Researcher: The target is an HK97 gp10 family phage protein: MAKLSVSGIDDLMLSLEEIASIPDDVAAAMLDAEAQVVEEYQLGSAATMLKGPYSTGQTALSIRRGKMKKGRDGARMVYVSPTGTNDRGVRNAEVAFINEYGIPKSKGRQARPGRQFIRIANEKAADPAVAEAEKIYDEFLKSKNL

The starting antibody Fv is: VH: QVQLQESGPGLVKPSETLSLTCTVSGFSVSYSTLHWVRQAPGKGLEWLGVIRFGGLSIYNTPFTSRLTISVDTSKNQFSLKLSSVTAADTAVYYCARESDSGLDHWGQGTLVTVSS VL: EIVLTQSPDFQSVTPKEKVTITCRASQSVEDFLHWYQQKPDQSPKLLIKNADVLESGIPSRFSGSGSGTDFTLTINSLEAEDAATYYCQQTYDDRLTFGQGTKLEIK

Modelled complex:
Amino acid sequence: MAKLSVSGIDDLMLSLEEIASIPDDVAAAMLDAEAQVVEEYQLGSAATMLKGPYSTGQTALSIRRGKMKKGRDGARMVYVSPTGTNDRGVRNAEVAFINEYGIPKSKGRQARPGRQFIRIANEKAADPAVAEAEKIYDEFLKSKNL
Amino acid sequence: QVQLQESGPGLVKPSETLSLTCTVSGFSVSYSTLHWVRQAPGKGLEWLGVIRFGGLSIYNTPFTSRLTISVDTSKNQFSLKLSSVTAADTAVYYCARESDSGLDHWGQGTLVTVSS
Amino acid sequence: EIVLTQSPDFQSVTPKEKVTITCRASQSVEDFLHWYQQKPDQSPKLLIKNADVLESGIPSRFSGSGSGTDFTLTINSLEAEDAATYYCQQTYDDRLTFGQGTKLEIK
Repeated sequence: MAKLSVSGIDDLMLSLEEIASIPDDVAAAMLDAEAQVVEEYQLGSAATMLKGPYSTGQTALSIRRGKMKKGRDGARMVYVSPTGTNDRGVRNAEVAFINEYGIPKSKGRQARPGRQFIRIANEKAADPAVAEAEKIYDEFLKSKNL
Repeated sequence: QVQLQESGPGLVKPSETLSLTCTVSGFSVSYSTLHWVRQAPGKGLEWLGVIRFGGLSIYNTPFTSRLTISVDTSKNQFSLKLSSVTAADTAVYYCARESDSGLDHWGQGTLVTVSS
Repeated sequence: EIVLTQSPDFQSVTPKEKVTITCRASQSVEDFLHWYQQKPDQSPKLLIKNADVLESGIPSRFSGSGSGTDFTLTINSLEAEDAATYYCQQTYDDRLTFGQGTKLEIK
């Protein structure tokens, strides 16, 4: 069974549990299918919620899924995150962080509330993402019923 | 089967607008990341721009004032318009899909010649 | 803009030999670096995605390696059909860029 987990904007990742015997190529396809759904929901959430006089859409367009990687514990995972820098030289991940969590009040600066556009997207993406991974897993199981 | 195919006039006069359409099958333009790339004769590949679902687009910097990429979901097509063309815009124009990584499917390309 | 510089620009090679093409990015693109093959009068064809992942249907004699700024495409036993121009390309930044290309010819 695949599992979506989130531990912050930098650590948004998808991982597989309970099925350690899945070949790496199948696991990569399953995780990519999940990540594609998550990517689509995050892009849609960003396109809807990140509007303003300074928005160019670059943060939304920078949301990309990576390839499968293995962590220290051998878990197989794919990250979905903003990449690169915008036209102002600011990292897209930093812009996304500020929009997700907001800016607390400080000396000489007004508080700015977070929009939580990634959290909302991930909540909506969870069931569809698992469903796509399950399709890949079902095809794998069929191939083993020779 | 995923397919992309460019169509449009092969000859465009200077100062006019180059207009191309990419017709796709095997997937929906509504949920895709779609690119235009060109290649001048004997030259390398030059990225023009991208449109992602939701209508978000970014154009290569030299083209931001002249280029429009748009989607027609009812026809499952996306298009390119490049205004104020010159001979330097003579190239083979490709449409391409970005899937999980890189541009995994390309159209066959269409040569557009800008000449008086 | 992320500039991708390929080396060499041109190479004349003997069949069955190992061929190495390099791509250097002006700043880190992490693993978001891809390789394409283009034969004369044909569209580019994706060979390697994300630095080292072989695209489905591509012969195993092709391989990729690297991360960050330095990347390599290797053809381990060149075949006559591999005569083509090869491009690297990054999708790390909002604006995609291609390397200038490396043309391989058969001696």

Modeller: All structures and binding effects here are computed predictions, not measurements.

Researcher: Numbering sequentially along each chain, the first trial is heavy Ser99Tyr in CDR-H3. The serine's backbone hydrogen-bonds to target Arg65. What happens?

Modeller: It scores above the start and becomes the baseline. Tyrosine keeps that bond while packing against and hydrogen-bonding to target Gln36. Its longer reach probably explains the gain.

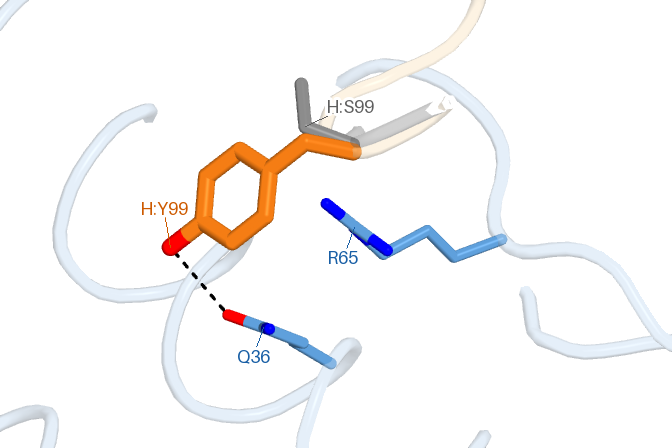
Heavy Ser99Tyr with target Gln36 and Arg65; the old side chain is gray, the new one orange and target residues blue. Only one of the repeated predictions is pictured each time, with dashes for its possible hydrogen bonds; a bond that most other predictions lack is treated as absent in the text.

Researcher: In CDR-L3, light Asp94 hydrogen-bonds to target Gln58 and touches Ser62. What about Asp94Ser?

Modeller: Predicted binding is stronger, so the mutation stays. Serine bonds to the backbone of target Gln58, though heavy Tyr99 loses its backbone bond. A small, neutral polar group may fit better here.

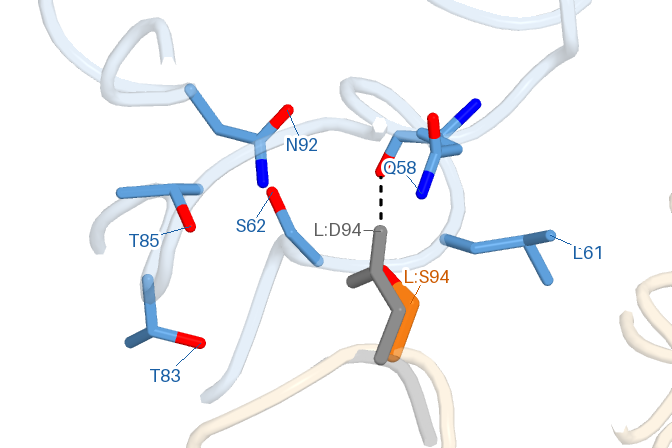
Light Asp94Ser with target Gln58, Ser62 and their neighbors.

Researcher: Heavy Gly54 in CDR-H2 has no consistent target contact. How does Gly54Arg fare?

Modeller: It scores about level with the baseline and is not kept. Arginine ends up near target Lys51, another positive charge, and light Ser94 loses its bond to target Gln58.

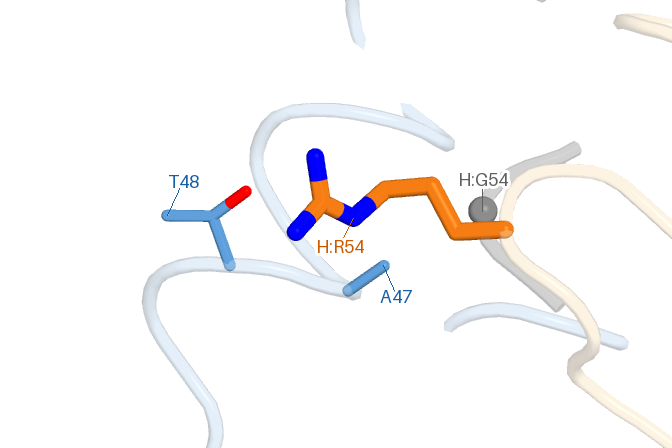
Heavy Gly54Arg with target Ala47 and Thr48.

Researcher: Next come heavy Tyr31Ser, heavy Phe53Ser and light Asn50His together. In CDR-H1, Tyr31 grazes target Glu40; in CDR-H2, Phe53 rests against target Leu43 and Gly44; in CDR-L2, Asn50 contacts target Lys67 and bonds to it through its own backbone.

Modeller: The trio comes out ahead in the prediction and is carried forward. Both serines make only faint contact, while histidine lies against target Gly66 and Lys67. Heavy Arg52 gains a salt bridge to target Glu39, and heavy Tyr99 a hydrogen bond to target Asp32. Less bulk may let the loops settle, but no single mutation can be credited.

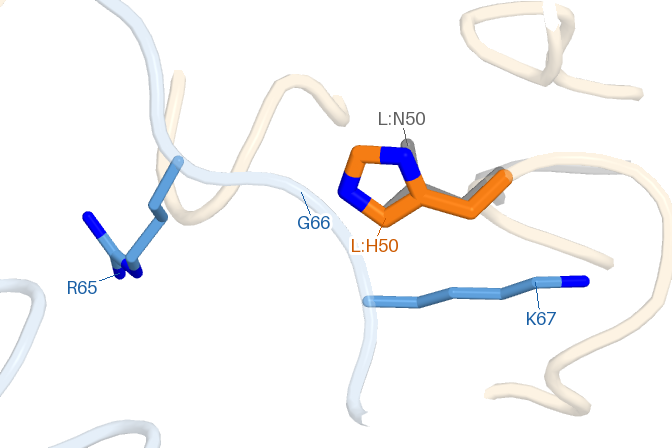
Light Asn50His with target Arg65, Gly66 and Lys67.

Researcher: What if light His50Glu replaces that ring beside target Gly66 and Lys67?

Modeller: That is computed to be unfavorable, so histidine stays. Glutamate keeps both contacts and adds hydrogen bonds with target Lys67, but no salt bridge. Heavy Tyr99 trades its bond to target Asp32 for one to Arg65. These contacts do not clearly explain the decline.

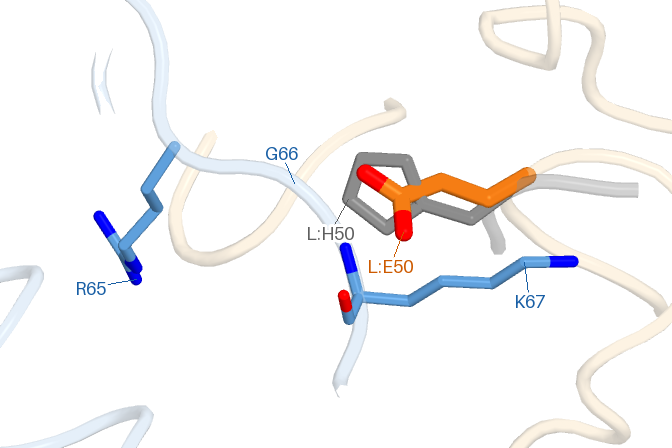
Light His50Glu with target Arg65, Gly66 and Lys67.

Researcher: Now light Asp52Gln, Tyr92Gly and Arg95Leu. In CDR-L2, Asp52 forms a salt bridge with target Lys67. In CDR-L3, Tyr92 packs and hydrogen-bonds with target Thr83 and Gly84 and bonds to target Arg91, while light Arg95 pairs with target Asp87.

Modeller: This scores far below the baseline and is dropped. No reliable binding arrangement emerges, so new contacts are unknown. Removing charge pairs along with an aromatic ring is a plausible cause, though their shares cannot be separated.

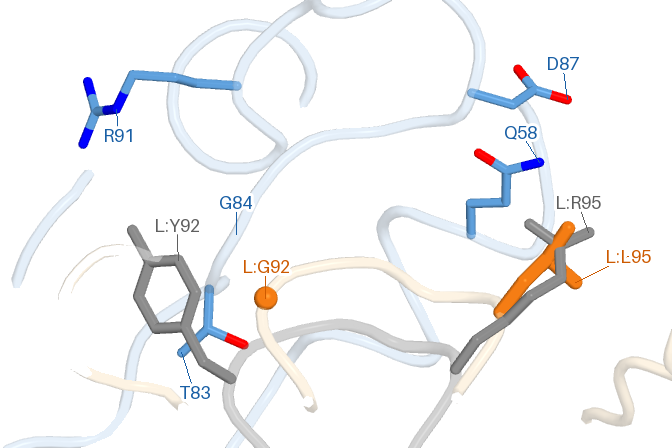
Light Tyr92Gly and Arg95Leu with target Gln58, Thr83, Gly84, Asp87 and Arg91.

Researcher: Heavy Ser53 only brushes target Leu43. What does Ser53Leu do?

Modeller: Predicted binding is essentially unchanged, and serine remains. Leucine packs against target Leu43, but the heavy chain's links to target Glu39 and Asp32 disappear, perhaps cancelling the hydrophobic gain.

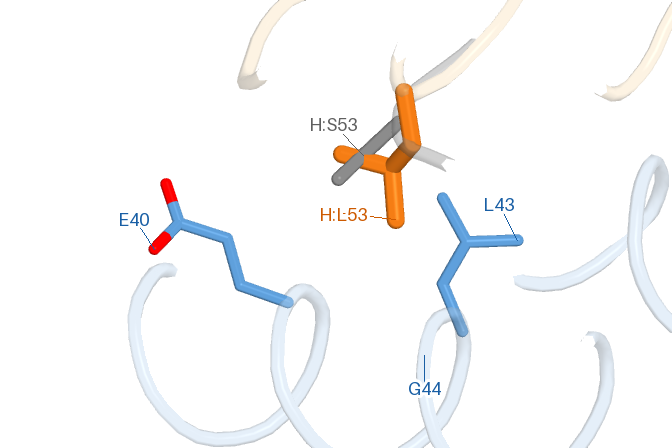
Heavy Ser53Leu with target Glu40, Leu43 and Gly44.

Researcher: Light Phe32 in CDR-L1 lies across target Arg65, Gly66 and Thr83. And Phe32Gln?

Modeller: The variant is expected to be a weaker binder and is set aside. Glutamine merely skims target Arg64, Arg65 and Gly66. A flexible polar chain seems a poor substitute for the broad ring.

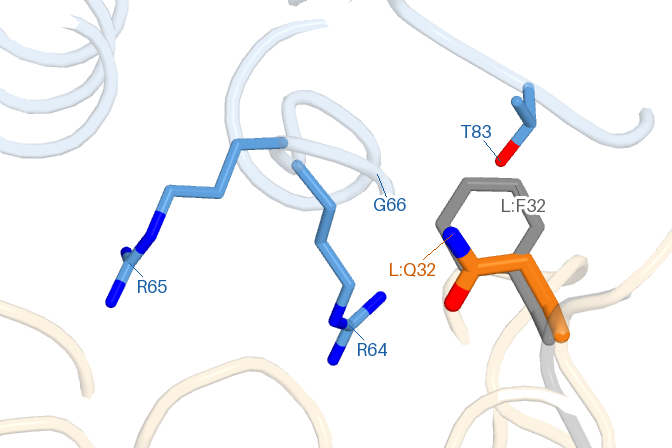
Light Phe32Gln with target Arg64, Arg65, Gly66 and Thr83.

Researcher: Consider heavy Thr33Tyr, Ser53Phe and Ile58Ser. Thr33 in CDR-H1 has no stable contact. In CDR-H2, Ser53 grazes target Leu43, and Ile58 sits against target Gln58 and Leu61.

Modeller: The prediction is roughly a tie, so none is kept. Tyrosine packs against target Leu43 and Leu61, serine bonds to target Gln58, and phenylalanine finds no lasting partner. Heavy Arg52 switches from target Glu39 to Glu40 and loses its bonds to the target backbone. Gains and losses may balance.

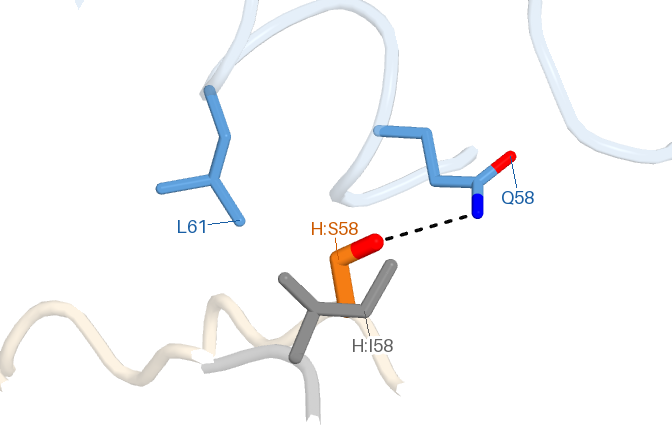
Heavy Ile58Ser with target Gln58 and Leu61.

Researcher: Heavy Leu56 in CDR-H2 touches target Ala47 and Leu61. How does Leu56Glu compare?

Modeller: It comes out behind in the prediction, so leucine stays. Glutamate contacts target Ala47 and Gly57 but leaves Leu61, and the links to target Glu39 and Asp32 go too. This hydrophobic patch probably suits a carboxylate poorly.

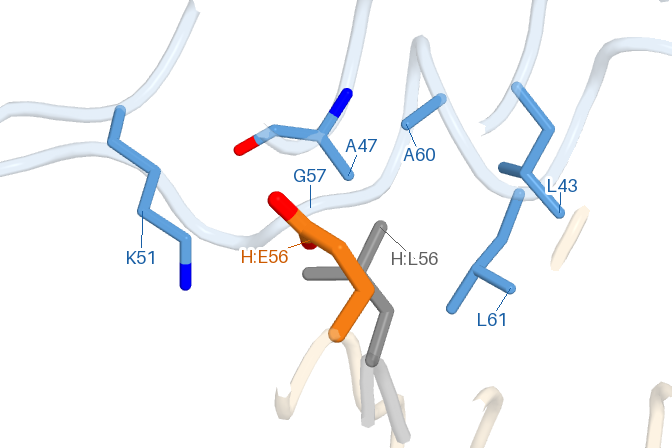
Heavy Leu56Glu with target Ala47, Gly57, Leu61 and their neighbors.

Researcher: Heavy Arg52, in the same loop, pairs with target Glu39, packs against Leu43 and Leu61, and bonds to the backbone of Leu61 and Ile63. It also sits near the target's positive Arg64. What about Arg52Leu?

Modeller: Predicted binding is weaker, and arginine is retained. Leucine keeps only the contact with target Leu61. Arginine's polar network apparently outweighs any repulsion.

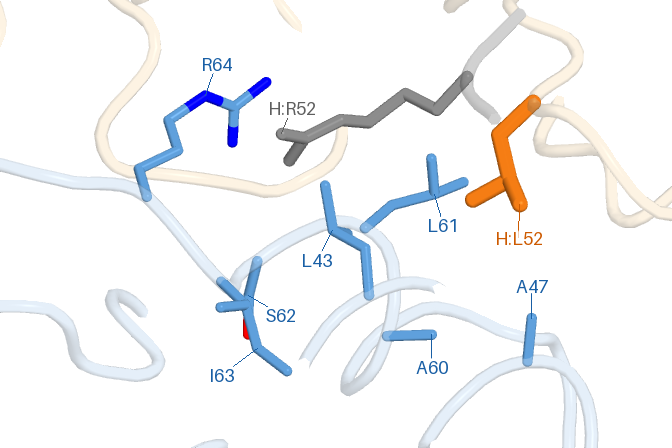
Heavy Arg52Leu with target Leu43, Leu61, Ile63, Arg64 and their neighbors.

Researcher: Back at light Phe32, against target Arg65, Gly66 and Thr83, what does Phe32Ile give?

Modeller: It scores below the baseline, which stands. Isoleucine reaches only target Thr83, and light Thr91 and Ser94 lose hydrogen bonds. Taken with the glutamine result, this suggests that the ring's size and flat shape matter beyond hydrophobicity.

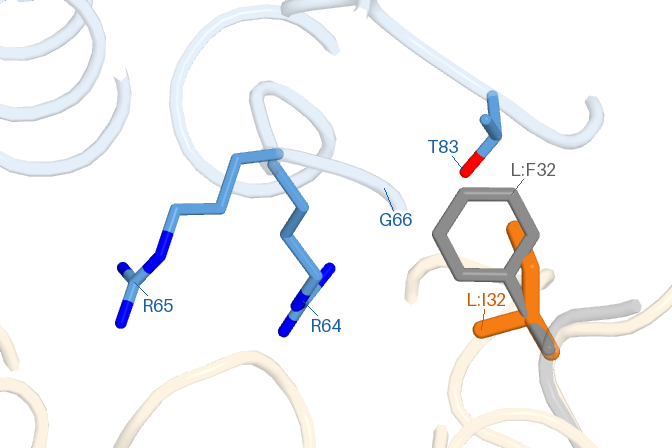
Light Phe32Ile with target Arg64, Arg65, Gly66 and Thr83.

Researcher: The next trial combines heavy Gly54Arg, heavy Glu98Tyr and light Leu96Glu. The glycine lacks a steady contact, Glu98 in CDR-H3 forms a salt bridge with target Arg64, and Leu96 in CDR-L3 just brushes that arginine.

Modeller: The combination is computed to be favorable and becomes the baseline. Light Glu96 takes over the bridge, while heavy Tyr98 makes only glancing contacts. Heavy Arg54 lies along target Gly44 and Ala47 and bonds to Thr48, and heavy Ser53 bonds to target Glu40. The relocated acid may be better placed, but that is not tested alone. Gly54Arg by itself was neutral earlier, so any benefit from it likely depends on context.

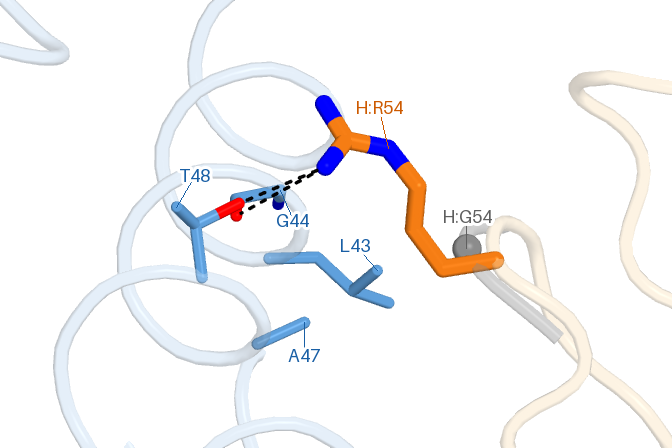
Heavy Gly54Arg with target Leu43, Gly44, Ala47 and Thr48.

Researcher: Light Ser94 now hydrogen-bonds to target Arg64. What follows from Ser94Trp?

Modeller: A weaker binder is expected, so serine stays. Tryptophan gives up that bond to rest against target Asn86 and Asp87, and heavy Arg54 loses its hold on target Ala47 and Thr48. The bulk may shift the interface.

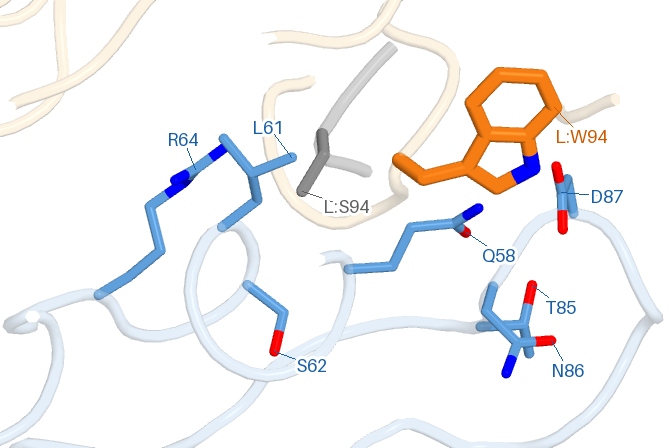
Light Ser94Trp with target Arg64, Asn86, Asp87 and their neighbors.

Researcher: Next door, light Asp93 scarcely contacts target Arg64 and Thr85. And Asp93Glu?

Modeller: The prediction hardly moves, and aspartate remains. The longer side chain touches target Gly84 and hydrogen-bonds to Thr85. The contacts do not explain why this brings no gain.

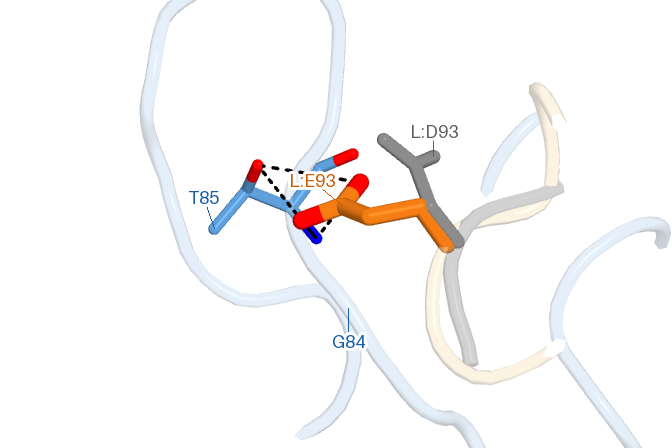
Light Asp93Glu with target Gly84 and Thr85.

Researcher: Heavy Tyr98 lightly touches target Glu39, Arg64 and Arg65. What about Tyr98Lys?

Modeller: It scores about the same, leaving the baseline unchanged. Lysine makes no persistent contact, and light Phe32 loses some packing. The tyrosine ring probably contributes little directly.

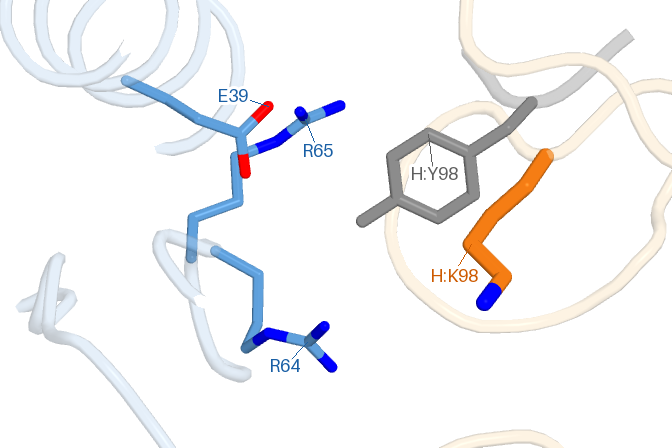
Heavy Tyr98Lys with target Glu39, Arg64 and Arg65.

Researcher: Which design is best overall?

Modeller: The one carrying heavy Tyr31Ser, Phe53Ser, Gly54Arg, Glu98Tyr and Ser99Tyr with light Asn50His, Asp94Ser and Leu96Glu. Its predicted binding is far stronger than the start's, with a confidently modelled interface. Its sequence is: VH: QVQLQESGPGLVKPSETLSLTCTVSGFSVSSSTLHWVRQAPGKGLEWLGVIRSRGLSIYNTPFTSRLTISVDTSKNQFSLKLSSVTAADTAVYYCARYYDSGLDHWGQGTLVTVSS VL: EIVLTQSPDFQSVTPKEKVTITCRASQSVEDFLHWYQQKPDQSPKLLIKHADVLESGIPSRFSGSGSGTDFTLTINSLEAEDAATYYCQQTYDSRETFGQGTKLEIK

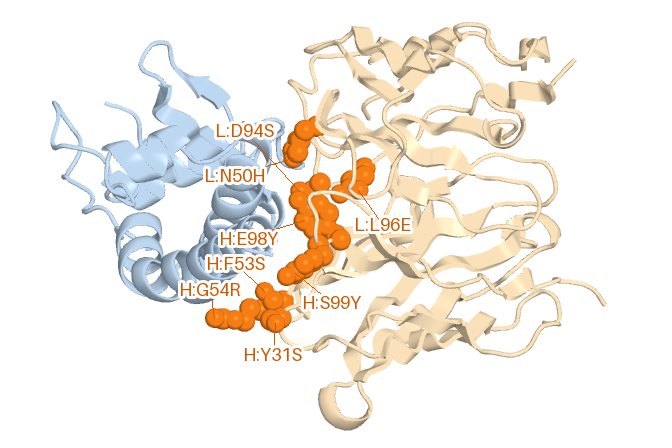
The final complex, with the target pale blue, the binder pale orange and side chains that differ from the start as orange spheres.

Researcher: What does this target want from a binder?

Modeller: On the heavy chain, the predictions favor arginine at 52 for target Glu39 and the backbone around Leu61, hydrophobic leucine at 56 for target Leu61, and tyrosine at 99 for target Gln36. On the light chain, they favor an aromatic ring at 32, histidine over glutamate at 50, and a small neutral residue at 94.

Evidence from grouped mutations also supports light Tyr92 and complementary charges: light Asp52, Arg95 and Glu96 facing target Lys67, Asp87 and Arg64, respectively.

The predictions argue against stripping those anchors, placing an acid at heavy 56, or putting bulk at light 94. Extra contacts at heavy 53 or light 93 bring no computed gain by themselves.